Side-chain substitutions in a minibinder for 3-hydroxyisobutyrate dehydrogenase

The target is 3-hydroxyisobutyrate dehydrogenase from the leotiomyceta fungi, and the sequence used here may represent just one domain. Its binding site combines largely hydrophobic helical surfaces with adjoining loops and a few charged side chains.

Target sequence: MLGLSEAMLLGKRLGVDPQVLADIINNSTGRCWSSEINHPVPGVKARDSSPPAHRNYEGGFVTKLAHKDLALAVSAAKEANVPLAVARCVEETYRPLAKSKEFGDRDFSVIYEALDSLGFTGQSSKL

The binder is a 64-residue protein with three helices, and at the outset it has no reliably predicted position on the target.

Starting sequence: SPRRRAFRELLRLMRELGRAPPEEQEAVGDRIIRHIHEAGPNVAFADILEAAAQALVAYRAENQ

Co-folded model of the target and the binder:
Amino acid sequence: MLGLSEAMLLGKRLGVDPQVLADIINNSTGRCWSSEINHPVPGVKARDSSPPAHRNYEGGFVTKLAHKDLALAVSAAKEANVPLAVARCVEETYRPLAKSKEFGDRDFSVIYEALDSLGFTGQSSKL
Amino acid sequence: SPRRRAFRELLRLMRELGRAPPEEQEAVGDRIIRHIHEAGPNVAFADILEAAAQALVAYRAENQ
Repeated sequence: MLGLSEAMLLGKRLGVDPQVLADIINNSTGRCWSSEINHPVPGVKARDSSPPAHRNYEGGFVTKLAHKDLALAVSAAKEANVPLAVARCVEETYRPLAKSKEFGDRDFSVIYEALDSLGFTGQSSKL
Repeated sequence: SPRRRAFRELLRLMRELGRAPPEEQEAVGDRIIRHIHEAGPNVAFADILEAAAQALVAYRAENQ
């Protein structure tokens, strides 16, 4: 979800039609459940579904629960001595959104709107 | 190398896409999809992300 949202935001800043970029991604190794079924960009066609992004991110899998599951996975990986680079960054990015009144009760695809609205200058990759 | 040539073509097409008027973008997008299919393992999602980012940098430099 996060990587797809970042790619779609880059395309938006480039002035690319989000449907065109979505079709490019879905014809590449970037194709996943998020890009085909639960697309984060409002108005992008999803296969045989109405993703939450078409409904102001209402319904679906709320950001609070998505973050809770991710935080549990990060904790388990630490106990198992498994180094996480990508998952750690994703958990850190969702953490403030899970606490937000604006985003916490919306579908986890709302991270696209969060990134777009904040003008993300701190670079979520801060690595 | 085949991968480097595939990336240069992807970047060229991505820059064309960013400059294209809205009515031409679907046609340029279809050419990118064809390039991805023809390049096979030489173009991955990471290359699409990198090409989009480099195209954006170039676009902003031209419009500053």

Every structure and every judgment of binding here comes from computation, not from experiment. Each design is made from, and compared with, the best one so far, called the baseline.

1. I to Y at position 32, in the binder's second helix, scores below the baseline. A branched aliphatic side chain gives way to a larger ring with a polar hydroxyl. Neither version docks convincingly, so contacts cannot explain the result, and I32 stays.

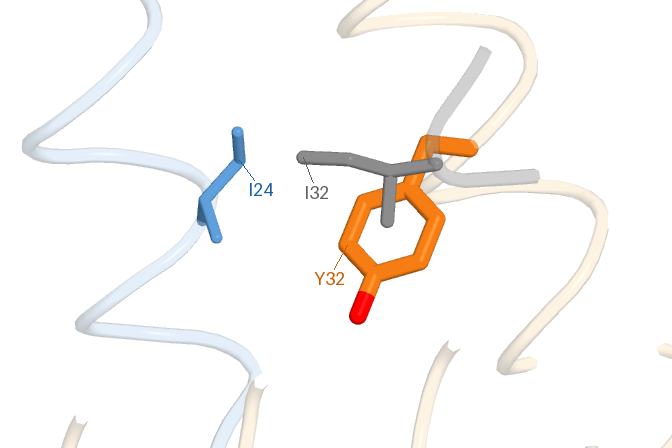
I to Y at position 32 near target I24, with the old binder laid onto the new pose, the old side chain gray, the new one orange and the target's residues blue. These views use one predicted model apiece and draw its polar contacts as dashes; the text counts only contacts that most of the models share.

2. L to Y at position 56, in the third helix, is expected to hurt. This too trades an aliphatic group for an aromatic one, but the binder's placement remains too uncertain to suggest a cause. Leucine is kept.

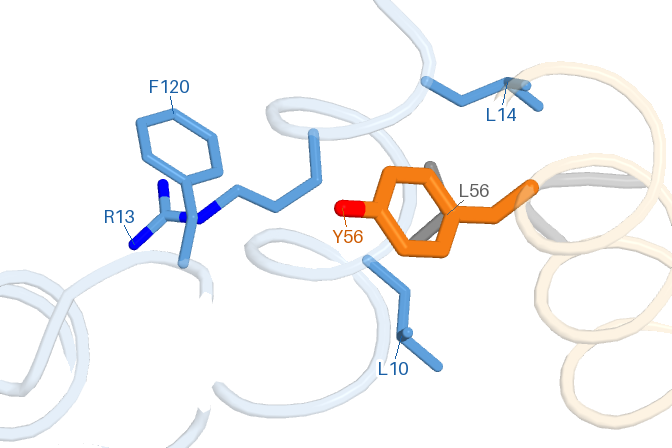
L to Y at position 56, with target L10, R13, L14 and F120.

3. L to V at position 17, in the first helix, scores about level with the baseline. The shorter hydrophobic side chain is modelled against target V16, whereas the leucine had no dependable placement. That contact brings no clear advantage, and the substitution is not carried forward.

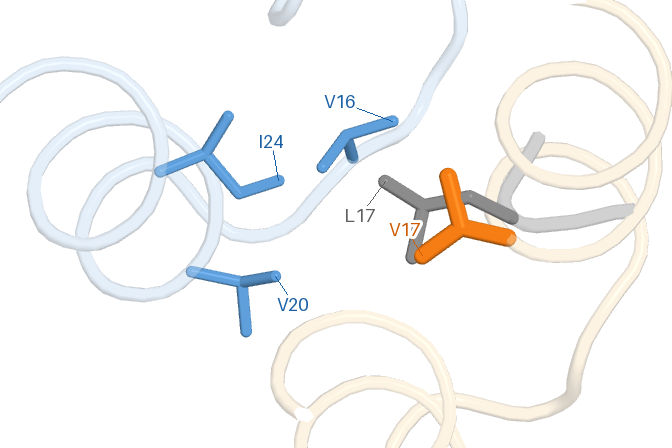
L to V at position 17, with target V16, V20 and I24.

4. Together, M to F at position 14 in the first helix and R to M at position 60 in the third are predicted to diminish binding. One adds a rigid ring and the other removes a positive charge. Their effects cannot be separated, and there is no trustworthy pose to interpret. The starting sequence remains the baseline.

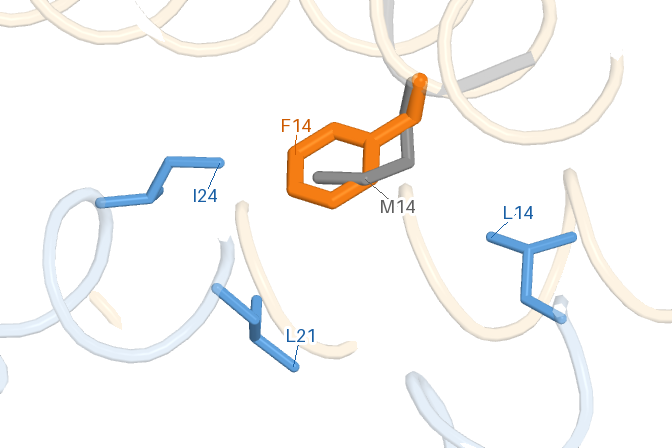
M to F at position 14, with target L14, L21 and I24.

5. A to L at position 52, in the third helix, is predicted to boost binding greatly. The binder now adopts a well-defined pose, with the leucine nestled against target A7, L10 and L21. It probably fills a hydrophobic space that alanine's methyl group cannot reach. This design becomes the baseline.

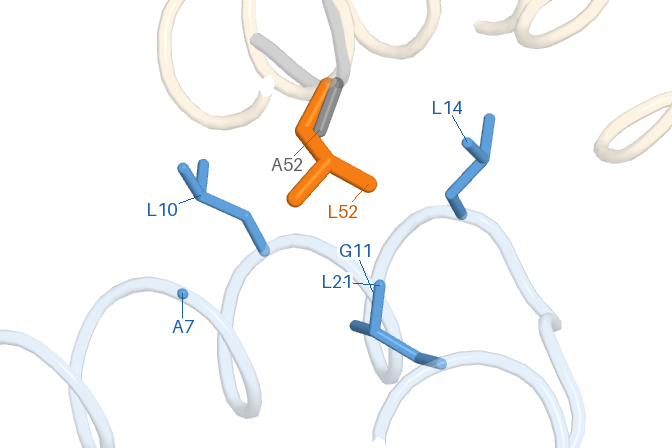
A to L at position 52, with target A7, L10, G11, L14 and L21.

6. With M to R at position 14, the design scores far below the baseline. Methionine only grazes target L14, yet with arginine the whole pose becomes uncertain. A charge may be poorly tolerated so near a hydrophobic surface, even where the original contact is light. The binder keeps M14.

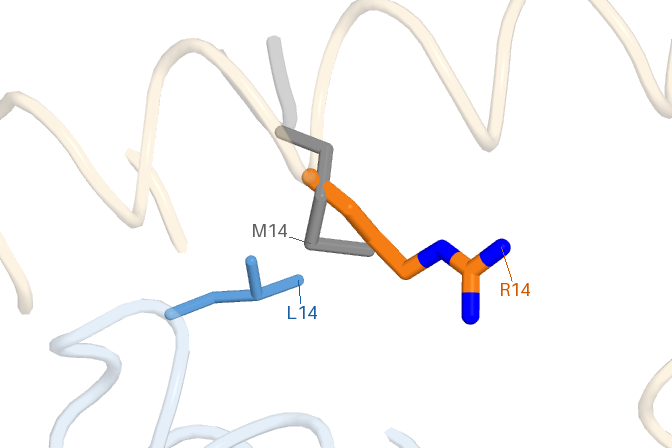
M to R at position 14, with target L14.

7. Y to K at position 59, late in the third helix, is expected to help. Tyrosine rests against target L14; lysine preserves that contact and adds a hydrogen bond to the same residue's backbone. Its flexible carbon chain and amino tip seem to serve both purposes at once. K59 joins the baseline.

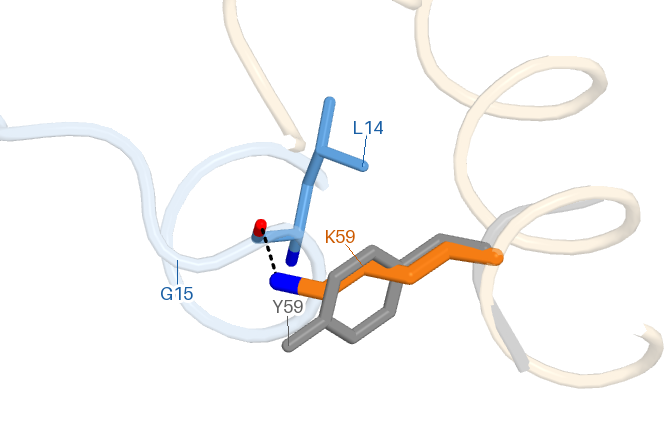
Y to K at position 59, with target L14 and G15.

8. L to T at position 17 is predicted to diminish binding. Leucine spans target V16 and V20, while threonine reaches only V16. Similarly sized valine is neutral in design 3, so the polar hydroxyl may matter as well as the shorter reach, although that earlier baseline lacks a reliable pose. L17 is retained.

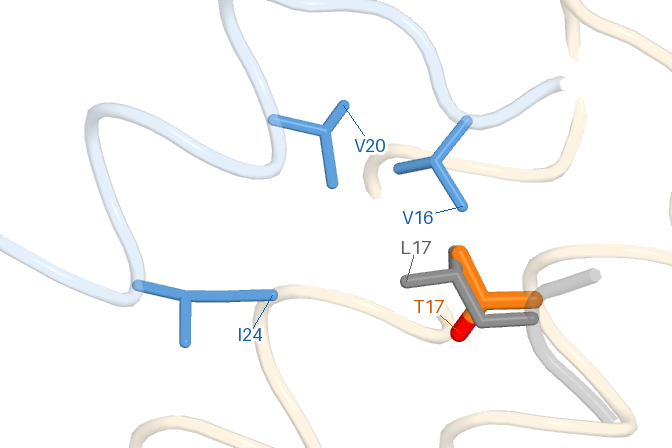
L to T at position 17, with target V16, V20 and I24.

9. A to S at position 55, in the third helix, leaves predicted binding essentially unchanged. Both small side chains lie against target L14, and the added hydroxyl finds no evident partner on the target. The baseline keeps alanine.

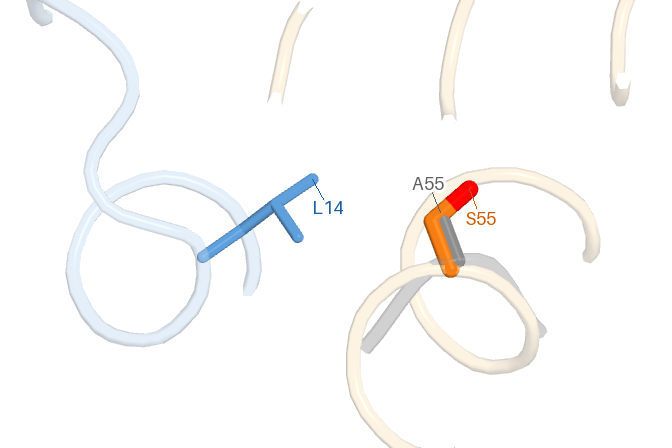
A to S at position 55, with target L14.

10. L to Y at position 52 is expected to hurt badly. In the baseline, leucine sits against target L10 and L21; with tyrosine, the binder can no longer be placed reliably. If alanine is too small for this spot, tyrosine is probably too bulky or too polar. L52 stays.

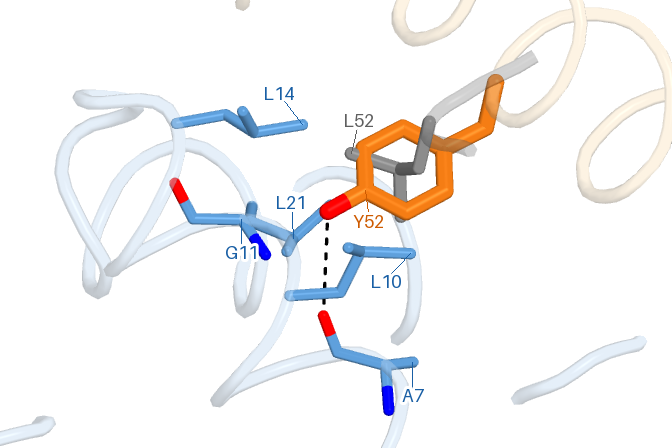
L to Y at position 52, with target A7, L10, G11, L14 and L21.

11. L to V at position 49, in the third helix, scores above the baseline. Leucine presses against target A7 and L10, whereas valine merely brushes them, so the contacts alone do not explain the gain. The smaller residue may ease crowding one helical turn from binder L52. V49 is carried forward.

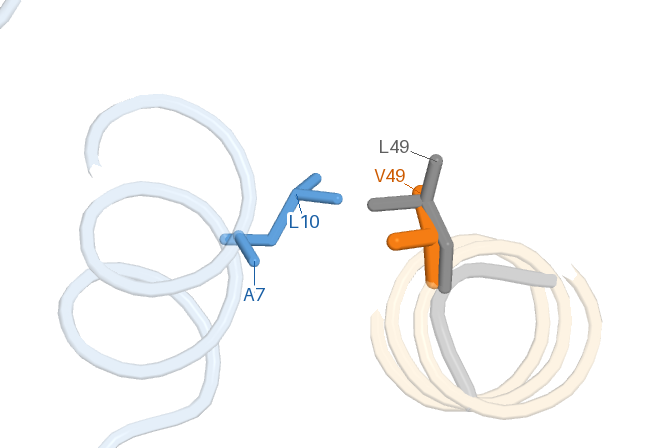
L to V at position 49, with target A7 and L10.

12. E to R at position 26 in the second helix, combined with A to D at position 44 in the loop after it, is predicted to boost binding. Glutamate scarcely reaches target V20, but arginine lies against it and forms a salt bridge with target D23. Aspartate turns alanine's faint touch on target T29 into fuller contact. Charge pairing and closer packing could both contribute, and this design cannot apportion the credit. Both substitutions enter the baseline.

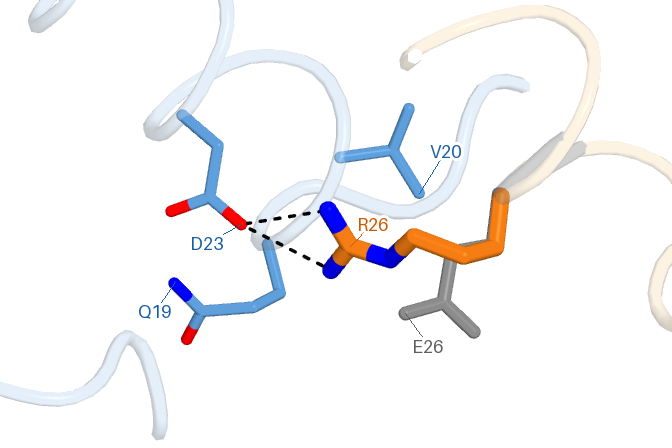
E to R at position 26, with target Q19, V20 and D23.

13. Q to W at position 25, in the second helix, is predicted to diminish binding sharply. Glutamine hydrogen-bonds to the backbone of target G15 and D17 and leans on target V16. Tryptophan only rests against D17. This loop appears to suit a slim amide that can both donate and accept hydrogen bonds. Q25 remains.

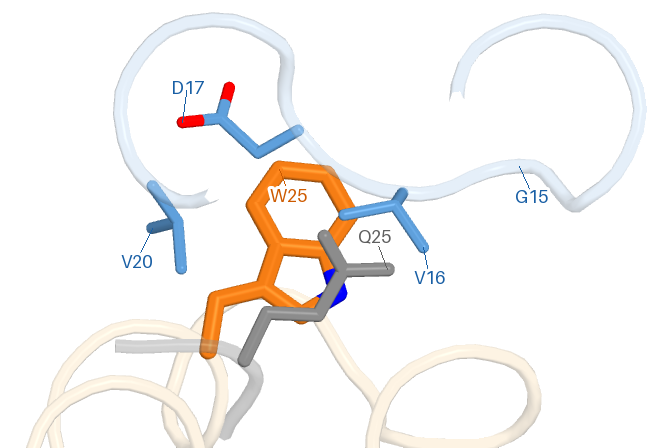
Q to W at position 25, with target G15, V16, D17 and V20.

14. The design with L to H at position 56 scores below the baseline. Leucine contacts target R13 and L14. Histidine stays against R13 and hydrogen-bonds to its backbone, but gives up L14. Binder R60 also no longer sits near the like charge of target R13. These apparent benefits seem not to repay the lost hydrophobic packing, and L56 is kept.

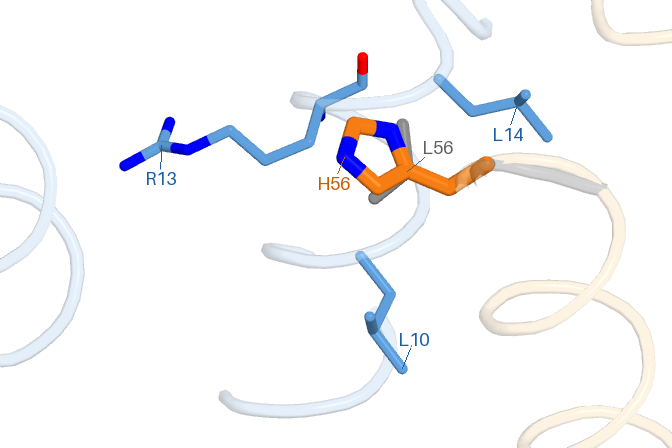
L to H at position 56, with target L10, R13 and L14.

15. F to L at position 45, at the start of the third helix, is expected to hurt substantially. Phenylalanine fits against target A7, I25 and G30, and its backbone hydrogen-bonds to target T29. Leucine retains only I25 and G30, and binder D44 loses its contact with T29 too. The ring probably both fills this space and positions the neighboring loop. F45 stays.

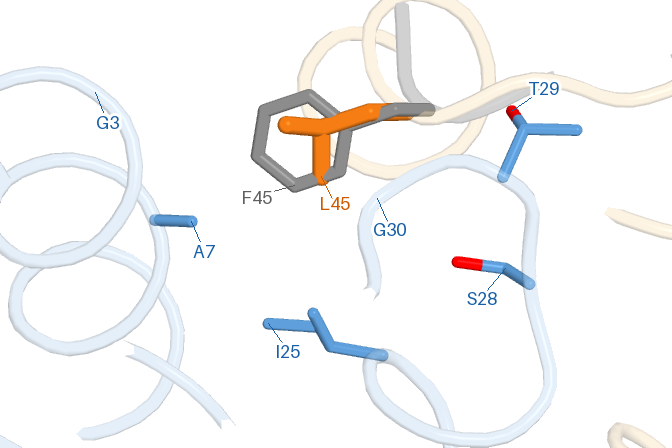
F to L at position 45, with target G3, A7, I25, S28, T29 and G30.

16. F to D at position 45 scores far below the baseline. Aspartate keeps the backbone hydrogen bond to target T29, adds another to that residue, and lies against T29 and G30, but loses target A7 and I25. Elsewhere, binder I48 gains contact with target I24, while binder D44 and A53 part from target T29 and L10, respectively. Polar bonding apparently cannot replace the buried ring, and the baseline stands.

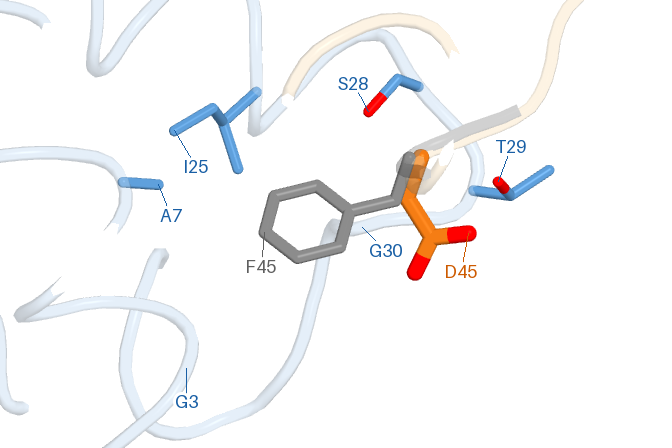
F to D at position 45, with target G3, A7, I25, S28, T29 and G30.

17. Pairing R to E at position 26 with L to A at position 56 is predicted to diminish binding. Glutamate forfeits the salt bridge to target D23 and most of the contact with target V20. Alanine keeps target L14 but loses target R13. Meanwhile, binder M14 settles against target L14, and binder R60 is no longer close to R13's positive charge. Either substitution could account for the decline, and neither is adopted.

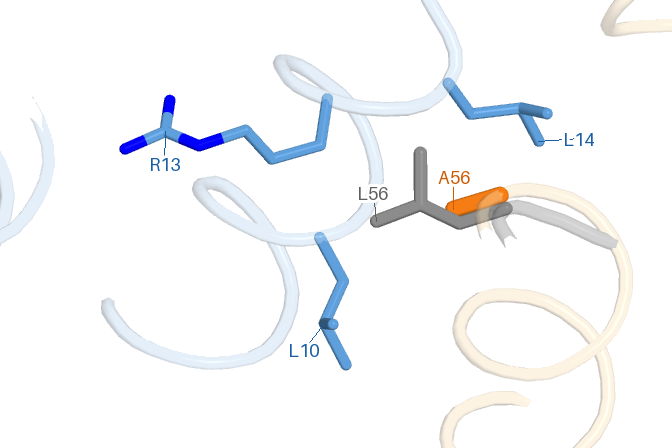
L to A at position 56, with target L10, R13 and L14.

18. H to K at position 37, in the second helix, is expected neither to help nor to hurt. Lysine lies against target N27 as histidine does, suggesting that this contact does not require a ring. H37 remains in the baseline.

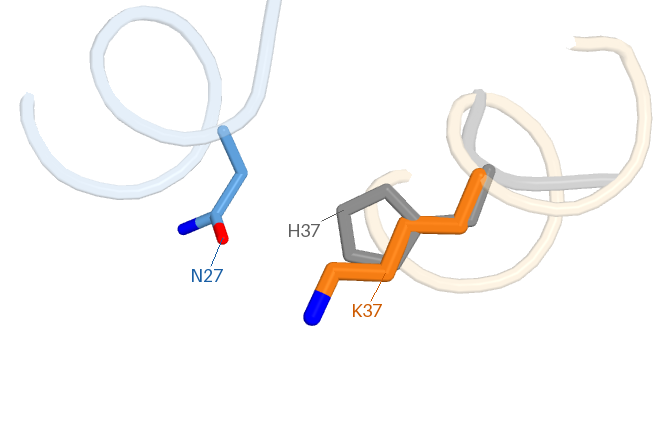
H to K at position 37, with target N27.

19. H to Q at position 37 scores on a par with the baseline. Glutamine only skims target N27, so histidine's closer contact probably contributes little. The substitution is not kept.

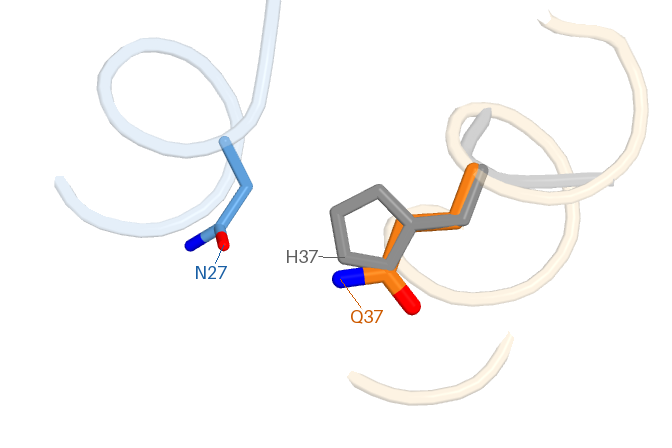
H to Q at position 37, with target N27.

The best overall is design 12, which scores far above the start and has a confidently predicted interface. It carries E to R at position 26, A to D at 44, L to V at 49, A to L at 52 and Y to K at 59.

Final sequence: SPRRRAFRELLRLMRELGRAPPEEQRAVGDRIIRHIHEAGPNVDFADIVEALAQALVAKRAENQ

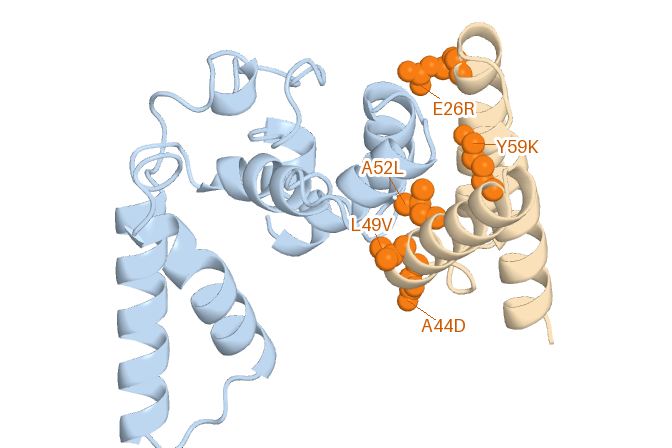
The final complex, with the target pale blue, the binder pale orange and the side chains that differ from the start shown as orange spheres.

For this target, the predictions favor a closely fitted hydrophobic center built on the binder's third helix: leucine at 52 against target L10 and L21, phenylalanine at 45 against target A7, I25 and G30, and leucine at 56 against target R13 and L14. Valine is preferred to leucine at 49. Binder L17 covers target V16, and binder I32 and I33 meet target I24.

Around that center, the predictions favor polar side chains with specific partners: glutamine at 25 for the backbone of target G15 and D17, and lysine at 59 for the backbone of target L14. Arginine at 26, opposite target D23, and aspartate at 44, beside target T29, are favored as a pair. Position 37 accepts histidine, lysine or glutamine, and position 55 accepts alanine or serine.

The predictions argue most strongly against alanine or tyrosine at binder position 52, leucine or aspartate at 45, tryptophan at 25 and arginine at 14. More generally, they favor a new hydrogen bond when it preserves the hydrophobic packing, as at 59, and disfavor one that comes at the cost of that packing, as at 45 and 56.